# An antibody Fv against a HicA family toxin

## The starting interface

The starting design was an antibody Fv directed at a type II toxin-antitoxin system HicA family toxin from Paludibaculum fermentans. All structures and outcomes described here were computed, and none was measured experimentally.

Target: MRHEVSGDRVIAVLAALGYEIIRQKGSHVRLRHEGPPSHSITVPRHTHLKAGTLHAIVNDVATARAIEVKSILSMS

Starting design: VH: EVQLVESGGGLVQPGGSLRLSCAASGFTLSSYFIHWVRQAPGKGLEWVAYILQSVGASSYADSVKGRFTISADTSKNTAYLQMNSLRAEDTAVYYCARLPADDPSDEDYWGQGTLVTVSS VL: DIQMTQSPSSLSASVGDRVTITCRASQSIYDGLAWYQQKPGKAPKLLIYSATSLESGVPSRFSGSRSGTDFTLTISSLQPEDFATYYCQQNELFPTTFGQGTKVEIK

Folding the sequences together gives this model.
Amino acid sequence: MRHEVSGDRVIAVLAALGYEIIRQKGSHVRLRHEGPPSHSITVPRHTHLKAGTLHAIVNDVATARAIEVKSILSMS
Amino acid sequence: EVQLVESGGGLVQPGGSLRLSCAASGFTLSSYFIHWVRQAPGKGLEWVAYILQSVGASSYADSVKGRFTISADTSKNTAYLQMNSLRAEDTAVYYCARLPADDPSDEDYWGQGTLVTVSS
Amino acid sequence: DIQMTQSPSSLSASVGDRVTITCRASQSIYDGLAWYQQKPGKAPKLLIYSATSLESGVPSRFSGSRSGTDFTLTISSLQPEDFATYYCQQNELFPTTFGQGTKVEIK
Repeated sequence: MRHEVSGDRVIAVLAALGYEIIRQKGSHVRLRHEGPPSHSITVPRHTHLKAGTLHAIVNDVATARAIEVKSILSMS
Repeated sequence: EVQLVESGGGLVQPGGSLRLSCAASGFTLSSYFIHWVRQAPGKGLEWVAYILQSVGASSYADSVKGRFTISADTSKNTAYLQMNSLRAEDTAVYYCARLPADDPSDEDYWGQGTLVTVSS
Repeated sequence: DIQMTQSPSSLSASVGDRVTITCRASQSIYDGLAWYQQKPGKAPKLLIYSATSLESGVPSRFSGSRSGTDFTLTISSLQPEDFATYYCQQNELFPTTFGQGTKVEIK
């Protein structure tokens, strides 16, 4: 498990999972996967994501894509 | 301080290819959305493509999909627009830009533009 | 894609006139709209971001406003250096899109 993960690294992992960037607002980027099911999620482009933020994003994606949290974390 | 400088424009025949460069200084290009925006003579602005190199993301306007490829070289702090299968309607001044991201200190930065003329 | 309908396509005005330019978005873009000025042979220059916020260094005679999906750029007292073409741009969703422009000409 990585102990430091950037927002850009998370965005890159989401892109590899089929998400596309659909919006930028300041340091925040919104991504969308058309599915099925469709799913959207916002990722802050911080150099170091807080662990709680990382966990929330990864859990949301794992649920939407029906894949294991560990699989997403191993990609980061 | 922040600068974007386009180069590589010129005259090309229909069906030909051309590569534009956007050299950046004063900031790390790979960390920002870099856009190409074009303007046909006497016409308005048309967005063409973006790249966010730090995450490996890019996207294109429908009018250029499959013909144009945007890329970047981090070591040269430079973005590129490879234009293939050029058509007369691709004739325009091509700008590279950092566009506003809805930030309290949002600033735009544009290059001077480089002219591409597609003509027999 | 979000269409931006800008009007008028051109207008003639005298120095000192109040000038109003409008853009309408085809769907809600909240405050995700910018206004640019472009003079011949030059790149566009940002005037207004977030629909109403004046960019640093832009004269206070420029202002932006929003009512729903209708956006307005106002020049309260037109100056000689304001004769130019003006563009709106939505930046709420990719792909970002521009209005077709408004040319402001001397009367």

Residues are numbered sequentially along each chain, with HC and LC marking the binder's heavy and light variable domains.

The Fv spanned the target's strands, a helix and nearby loops. HC F33 lay against target strand residues I21, Q24 and V29, while HC V55 covered helix residues D8, I11 and A12. Target R45 contacted HC L52 and formed hydrogen bonds with the HC S31 backbone and HC S54, which also bonded to target D8. HC A101 rested on target Q24 and shared a backbone hydrogen bond with target G26. LC L93 and F94 met the strand around target I22, and LC E92 and D31 formed salt bridges with target R23 and K25, respectively.

Each variant carried one mutation and was compared with the working design, the best obtained up to that point.

## HC contacts with the strands and helix

HC F33W was predicted to weaken binding greatly. The phenylalanine in CDR-H1 had packed against target I21, Q24 and V29. Tryptophan kept I21 and hydrogen-bonded to Q24 but no longer packed on Q24 or V29, suggesting that the larger ring fitted this surface poorly.

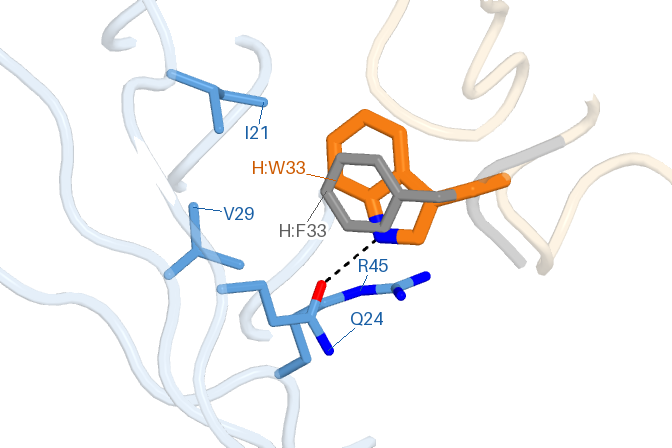
HC F33W with target I21, Q24, V29 and R45, showing the old side chain in gray, the new one in orange and target residues in blue. Dashes in these pictures mark polar contacts in a single prediction; the discussion ignores those that don't recur across predictions.

HC Y50H likely disfavored complex formation. The CDR-H2 tyrosine had only grazed target I21, and histidine made no stable target contact. HC F33 also lost target V29, so the tyrosine may have helped position that ring.

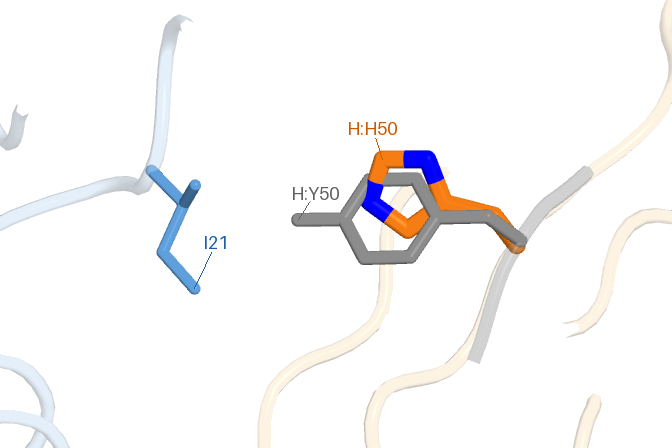
HC Y50H beside target I21.

With HC V55N in place, the binder was predicted to fall far below the working design. Valine, in CDR-H2, had covered target D8, I11 and A12, whereas the variant could not be placed with confidence. A polar amide was probably a poor substitute for a compact, β-branched side chain against this partly nonpolar helix face.

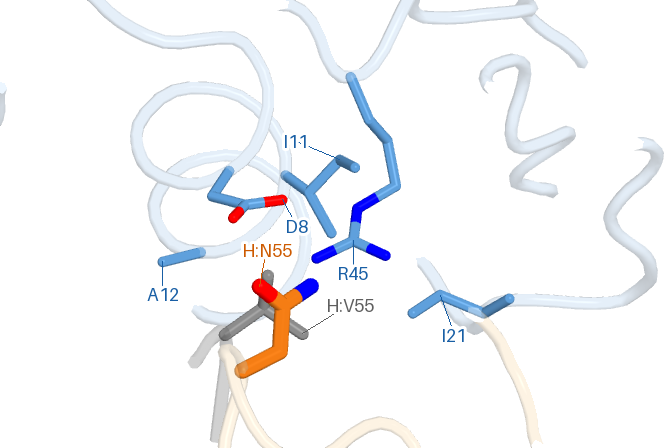
HC V55N with target D8, I11, A12, I21 and R45.

## The CDR-L3 strand contact and the helix face

The LC F94Y variant was expected to bind less tightly than the working design. Like phenylalanine, tyrosine packed against target I21 and I22 and shared a backbone hydrogen bond with I22, and it additionally reached target R23. These contacts did not explain the decline, although the hydroxyl may have been costly to accommodate.

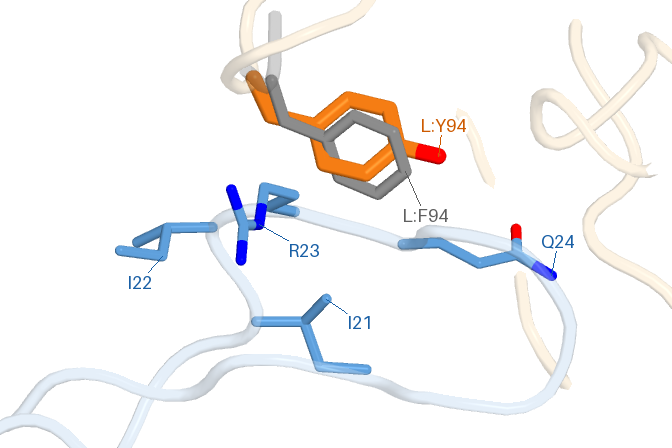
LC F94Y with target I21, I22, R23 and Q24.

LC E92Y improved predicted binding. The glutamate's salt bridge with target R23 gave way to tyrosine packing against the same arginine, and LC F94 gained contact with R23 too. An aromatic ring can lie along an arginine side chain, which may have been worth more here than the charge pair. LC E92Y was carried forward in the working design.

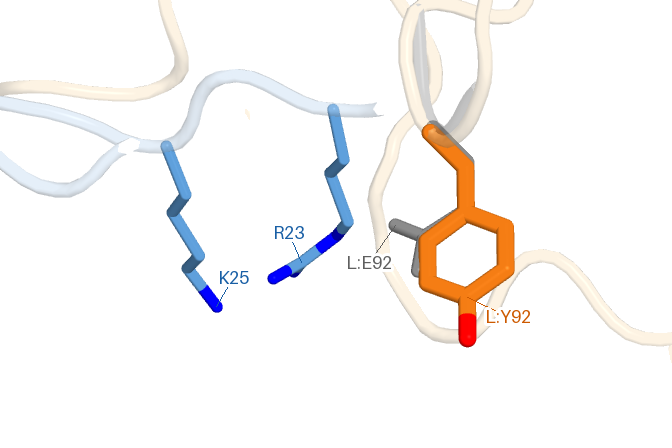
LC E92Y with target R23 and K25.

HC V55T likely left complex formation about the same. Threonine retained valine's contacts with target D8 and I11, though not A12. HC S54 gained packing against D8, while the salt bridge between LC D31 and target K25 disappeared. Threonine's valine-like shape probably explained why it was tolerated where asparagine was not. Valine was retained.

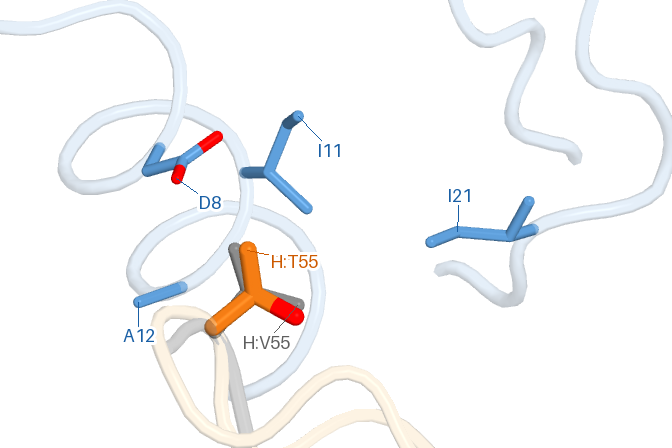
HC V55T with target D8, I11, A12 and I21.

With LC F94Q in place, the modelled binder substantially underperformed the working design. Glutamine kept the packing and backbone hydrogen bond at target I22 but gave up I21 and R23. HC F33 also lost target V29, and LC D31 lost target K25. The backbone bond evidently needed the support of a broad nonpolar side chain.

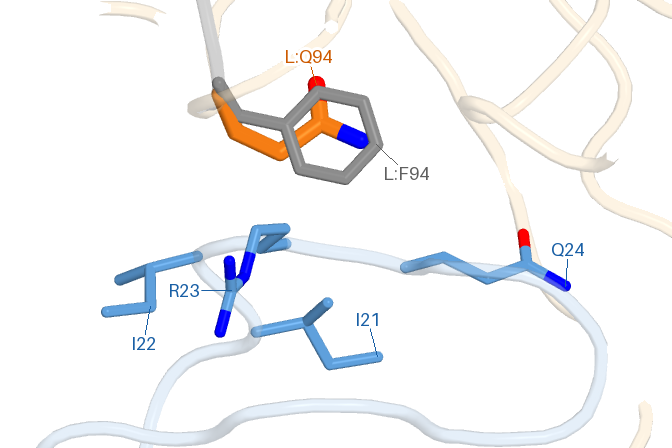
LC F94Q with target I21, I22, R23 and Q24.

## The target loops at R45 and G26

The HC S31T variant was predicted to bind about as tightly as the working design and was not adopted. Both serine and threonine at this CDR-H1 position bonded to target R45 through the backbone, so the added methyl probably mattered little.

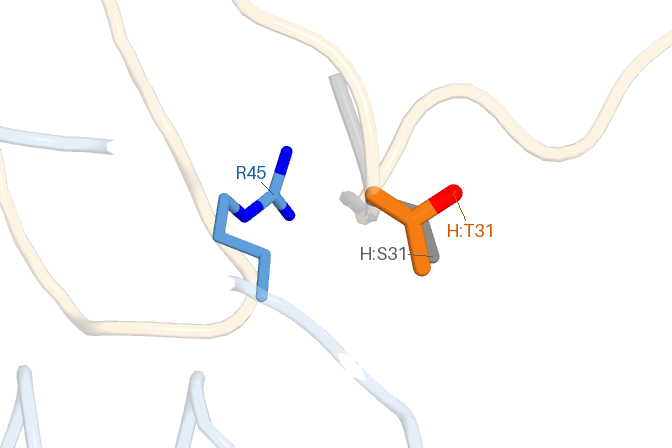
HC S31T beside target R45.

HC A101G weakened predicted binding. Glycine preserved the backbone hydrogen bond with target G26 but lost alanine's packing against target Q24. A new salt bridge from HC D102 to target K25 and a hydrogen bond from LC Y92 to target R23 did not compensate. Removing the methyl may have both left a gap and loosened CDR-H3.

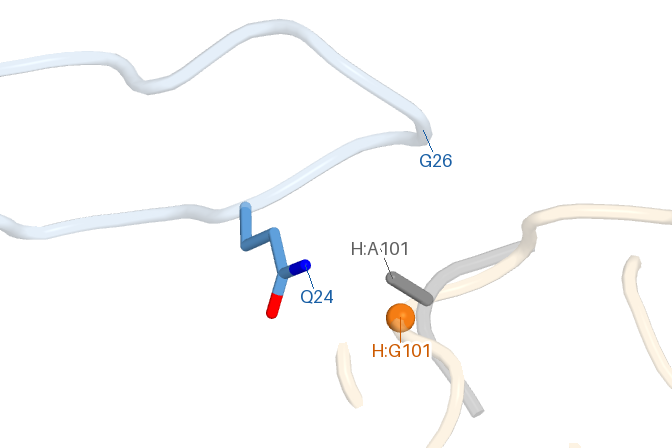
HC A101G with target Q24 and G26.

HC L52Y likely disfavored complex formation. Leucine, in CDR-H2, had simply packed against target R45. Tyrosine packed against and hydrogen-bonded to both target D8 and R45, and LC Y92 gained a hydrogen bond to target R23. The richer contacts did not account for the result, though the ring may have crowded a site already served by HC S54.

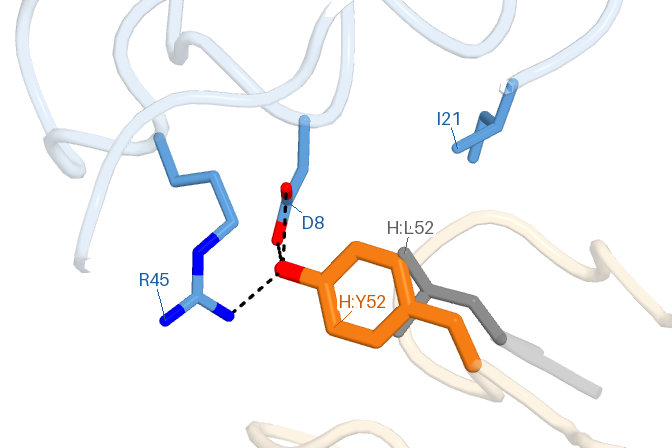
HC L52Y with target D8, I21 and R45.

## CDR-H1 and CDR-H2 across the target surface

With HC Y50G in place, the binder was expected to perform far worse than the working design. Tyrosine's slight contact with target I21 vanished, and HC F33 again lost target V29, although LC Y92 gained a hydrogen bond to target R23. Glycine and histidine thus both pointed to a supporting role for the tyrosine.

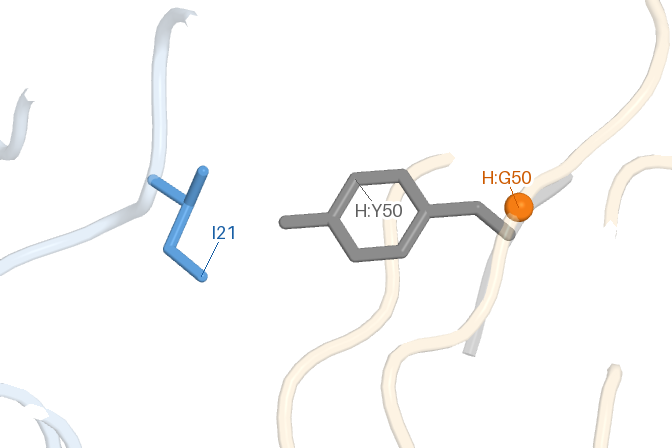
HC Y50G beside target I21.

The HC V55D variant was predicted to bind much less tightly than the working design. As with asparagine, no reliable binding orientation emerged. Aspartate lacked the shape with which valine had covered target D8, I11 and A12, and its negative charge may also have been repelled by D8.

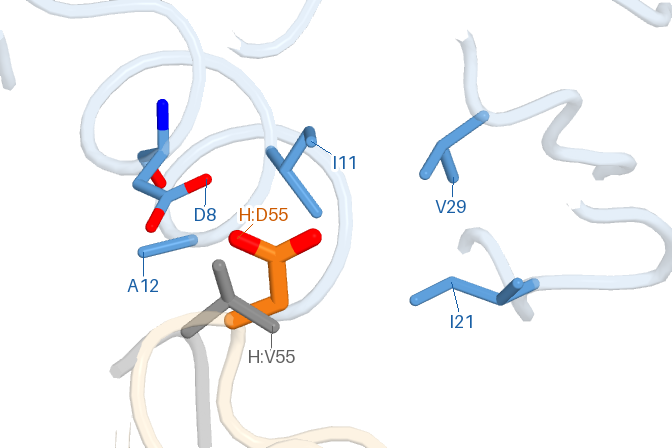
HC V55D, with the variant superposed on the earlier design's pose, near target D8, I11, A12, I21 and V29.

HC S31K had essentially no effect on predicted binding and was not kept. Lysine maintained serine's backbone hydrogen bond to target R45, and HC A101 gained packing against target G26. As with threonine, the side chain appeared to contribute little.

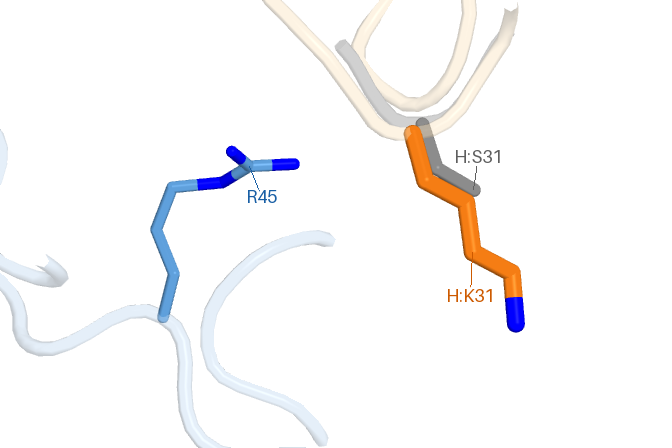
HC S31K beside target R45.

HC F33M likely disfavored complex formation strongly. Of phenylalanine's three partners, methionine kept target I21 and lost Q24 and V29. Taken with the tryptophan variant, this suggested that hydrophobicity was insufficient without the phenyl ring's size and flat shape.

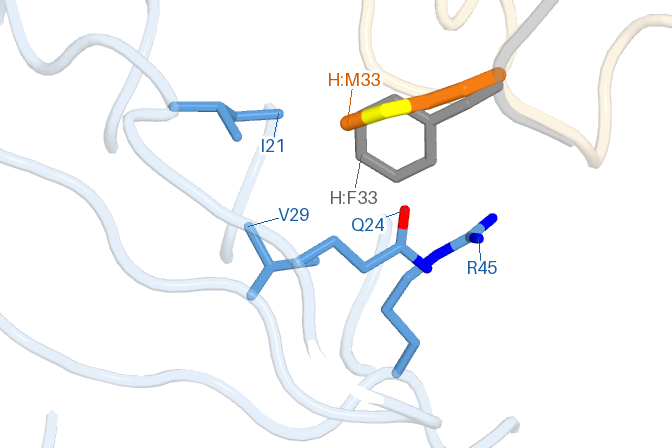
HC F33M with target I21, Q24, V29 and R45.

With HC A57V in place, the binder was predicted to outperform the working design. The CDR-H2 alanine had brushed target I21, and valine lightly touched both I21 and helix residue A15. LC Y92 gained a hydrogen bond to target R23, LC F94 exchanged target R23 for Q24, and LC D31 lost its salt bridge with target K25. Valine may have filled space between helix and strand, though such light contacts left the cause uncertain. The mutation was retained.

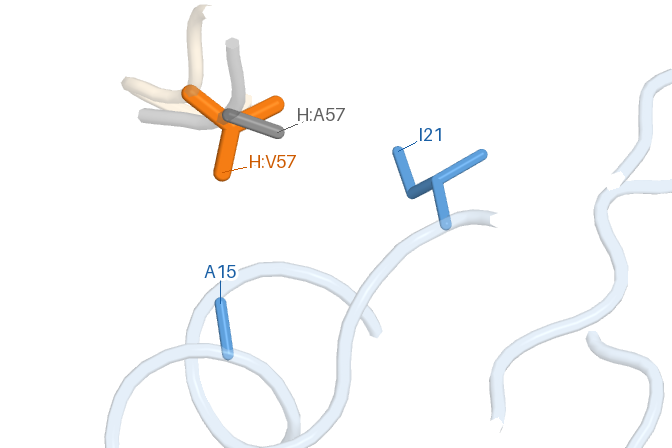
HC A57V with target A15 and I21.

## The whole interface

The best design combined HC A57V with LC E92Y. It was predicted to bind far better than the starting design, and its interface was modelled with confidence.

Final design: VH: EVQLVESGGGLVQPGGSLRLSCAASGFTLSSYFIHWVRQAPGKGLEWVAYILQSVGVSSYADSVKGRFTISADTSKNTAYLQMNSLRAEDTAVYYCARLPADDPSDEDYWGQGTLVTVSS VL: DIQMTQSPSSLSASVGDRVTITCRASQSIYDGLAWYQQKPGKAPKLLIYSATSLESGVPSRFSGSRSGTDFTLTISSLQPEDFATYYCQQNYLFPTTFGQGTKVEIK

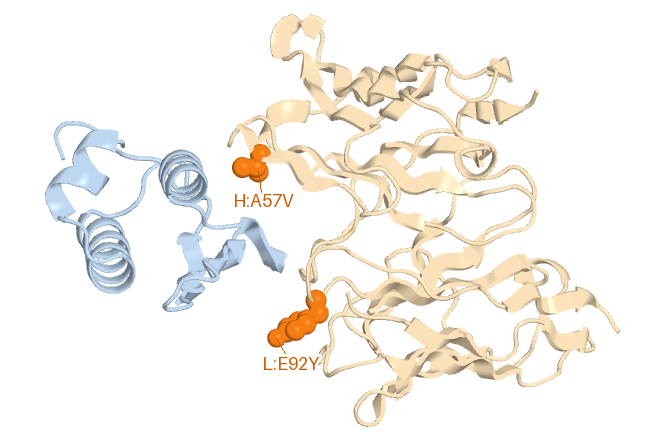
The final complex, with the target in pale blue, the binder in pale orange and the side chains that differ from the start as orange spheres.

The predictions favored close-fitting, largely nonpolar coverage of the target strands. This came from phenylalanines at HC 33 (over target I21, Q24 and V29) and LC 94 (over target I21, I22 and Q24), with HC Y50 as probable support. Tyrosine was preferred to glutamate at LC 92 against target R23, and alanine to glycine at HC 101 against target Q24. The helix called for a small β-branched residue, valine or threonine, at HC 55, and valine did better than alanine at HC 57. Near target R45, leucine was favored at HC 52, while HC 31 bonded through its backbone and accepted serine, threonine or lysine.

The changes to avoid, by these predictions, were asparagine or aspartate at HC 55, the tested replacements of either phenylalanine or of HC Y50, and tyrosine at HC 52. Extra hydrogen bonds or salt bridges did not by themselves signal better predicted binding.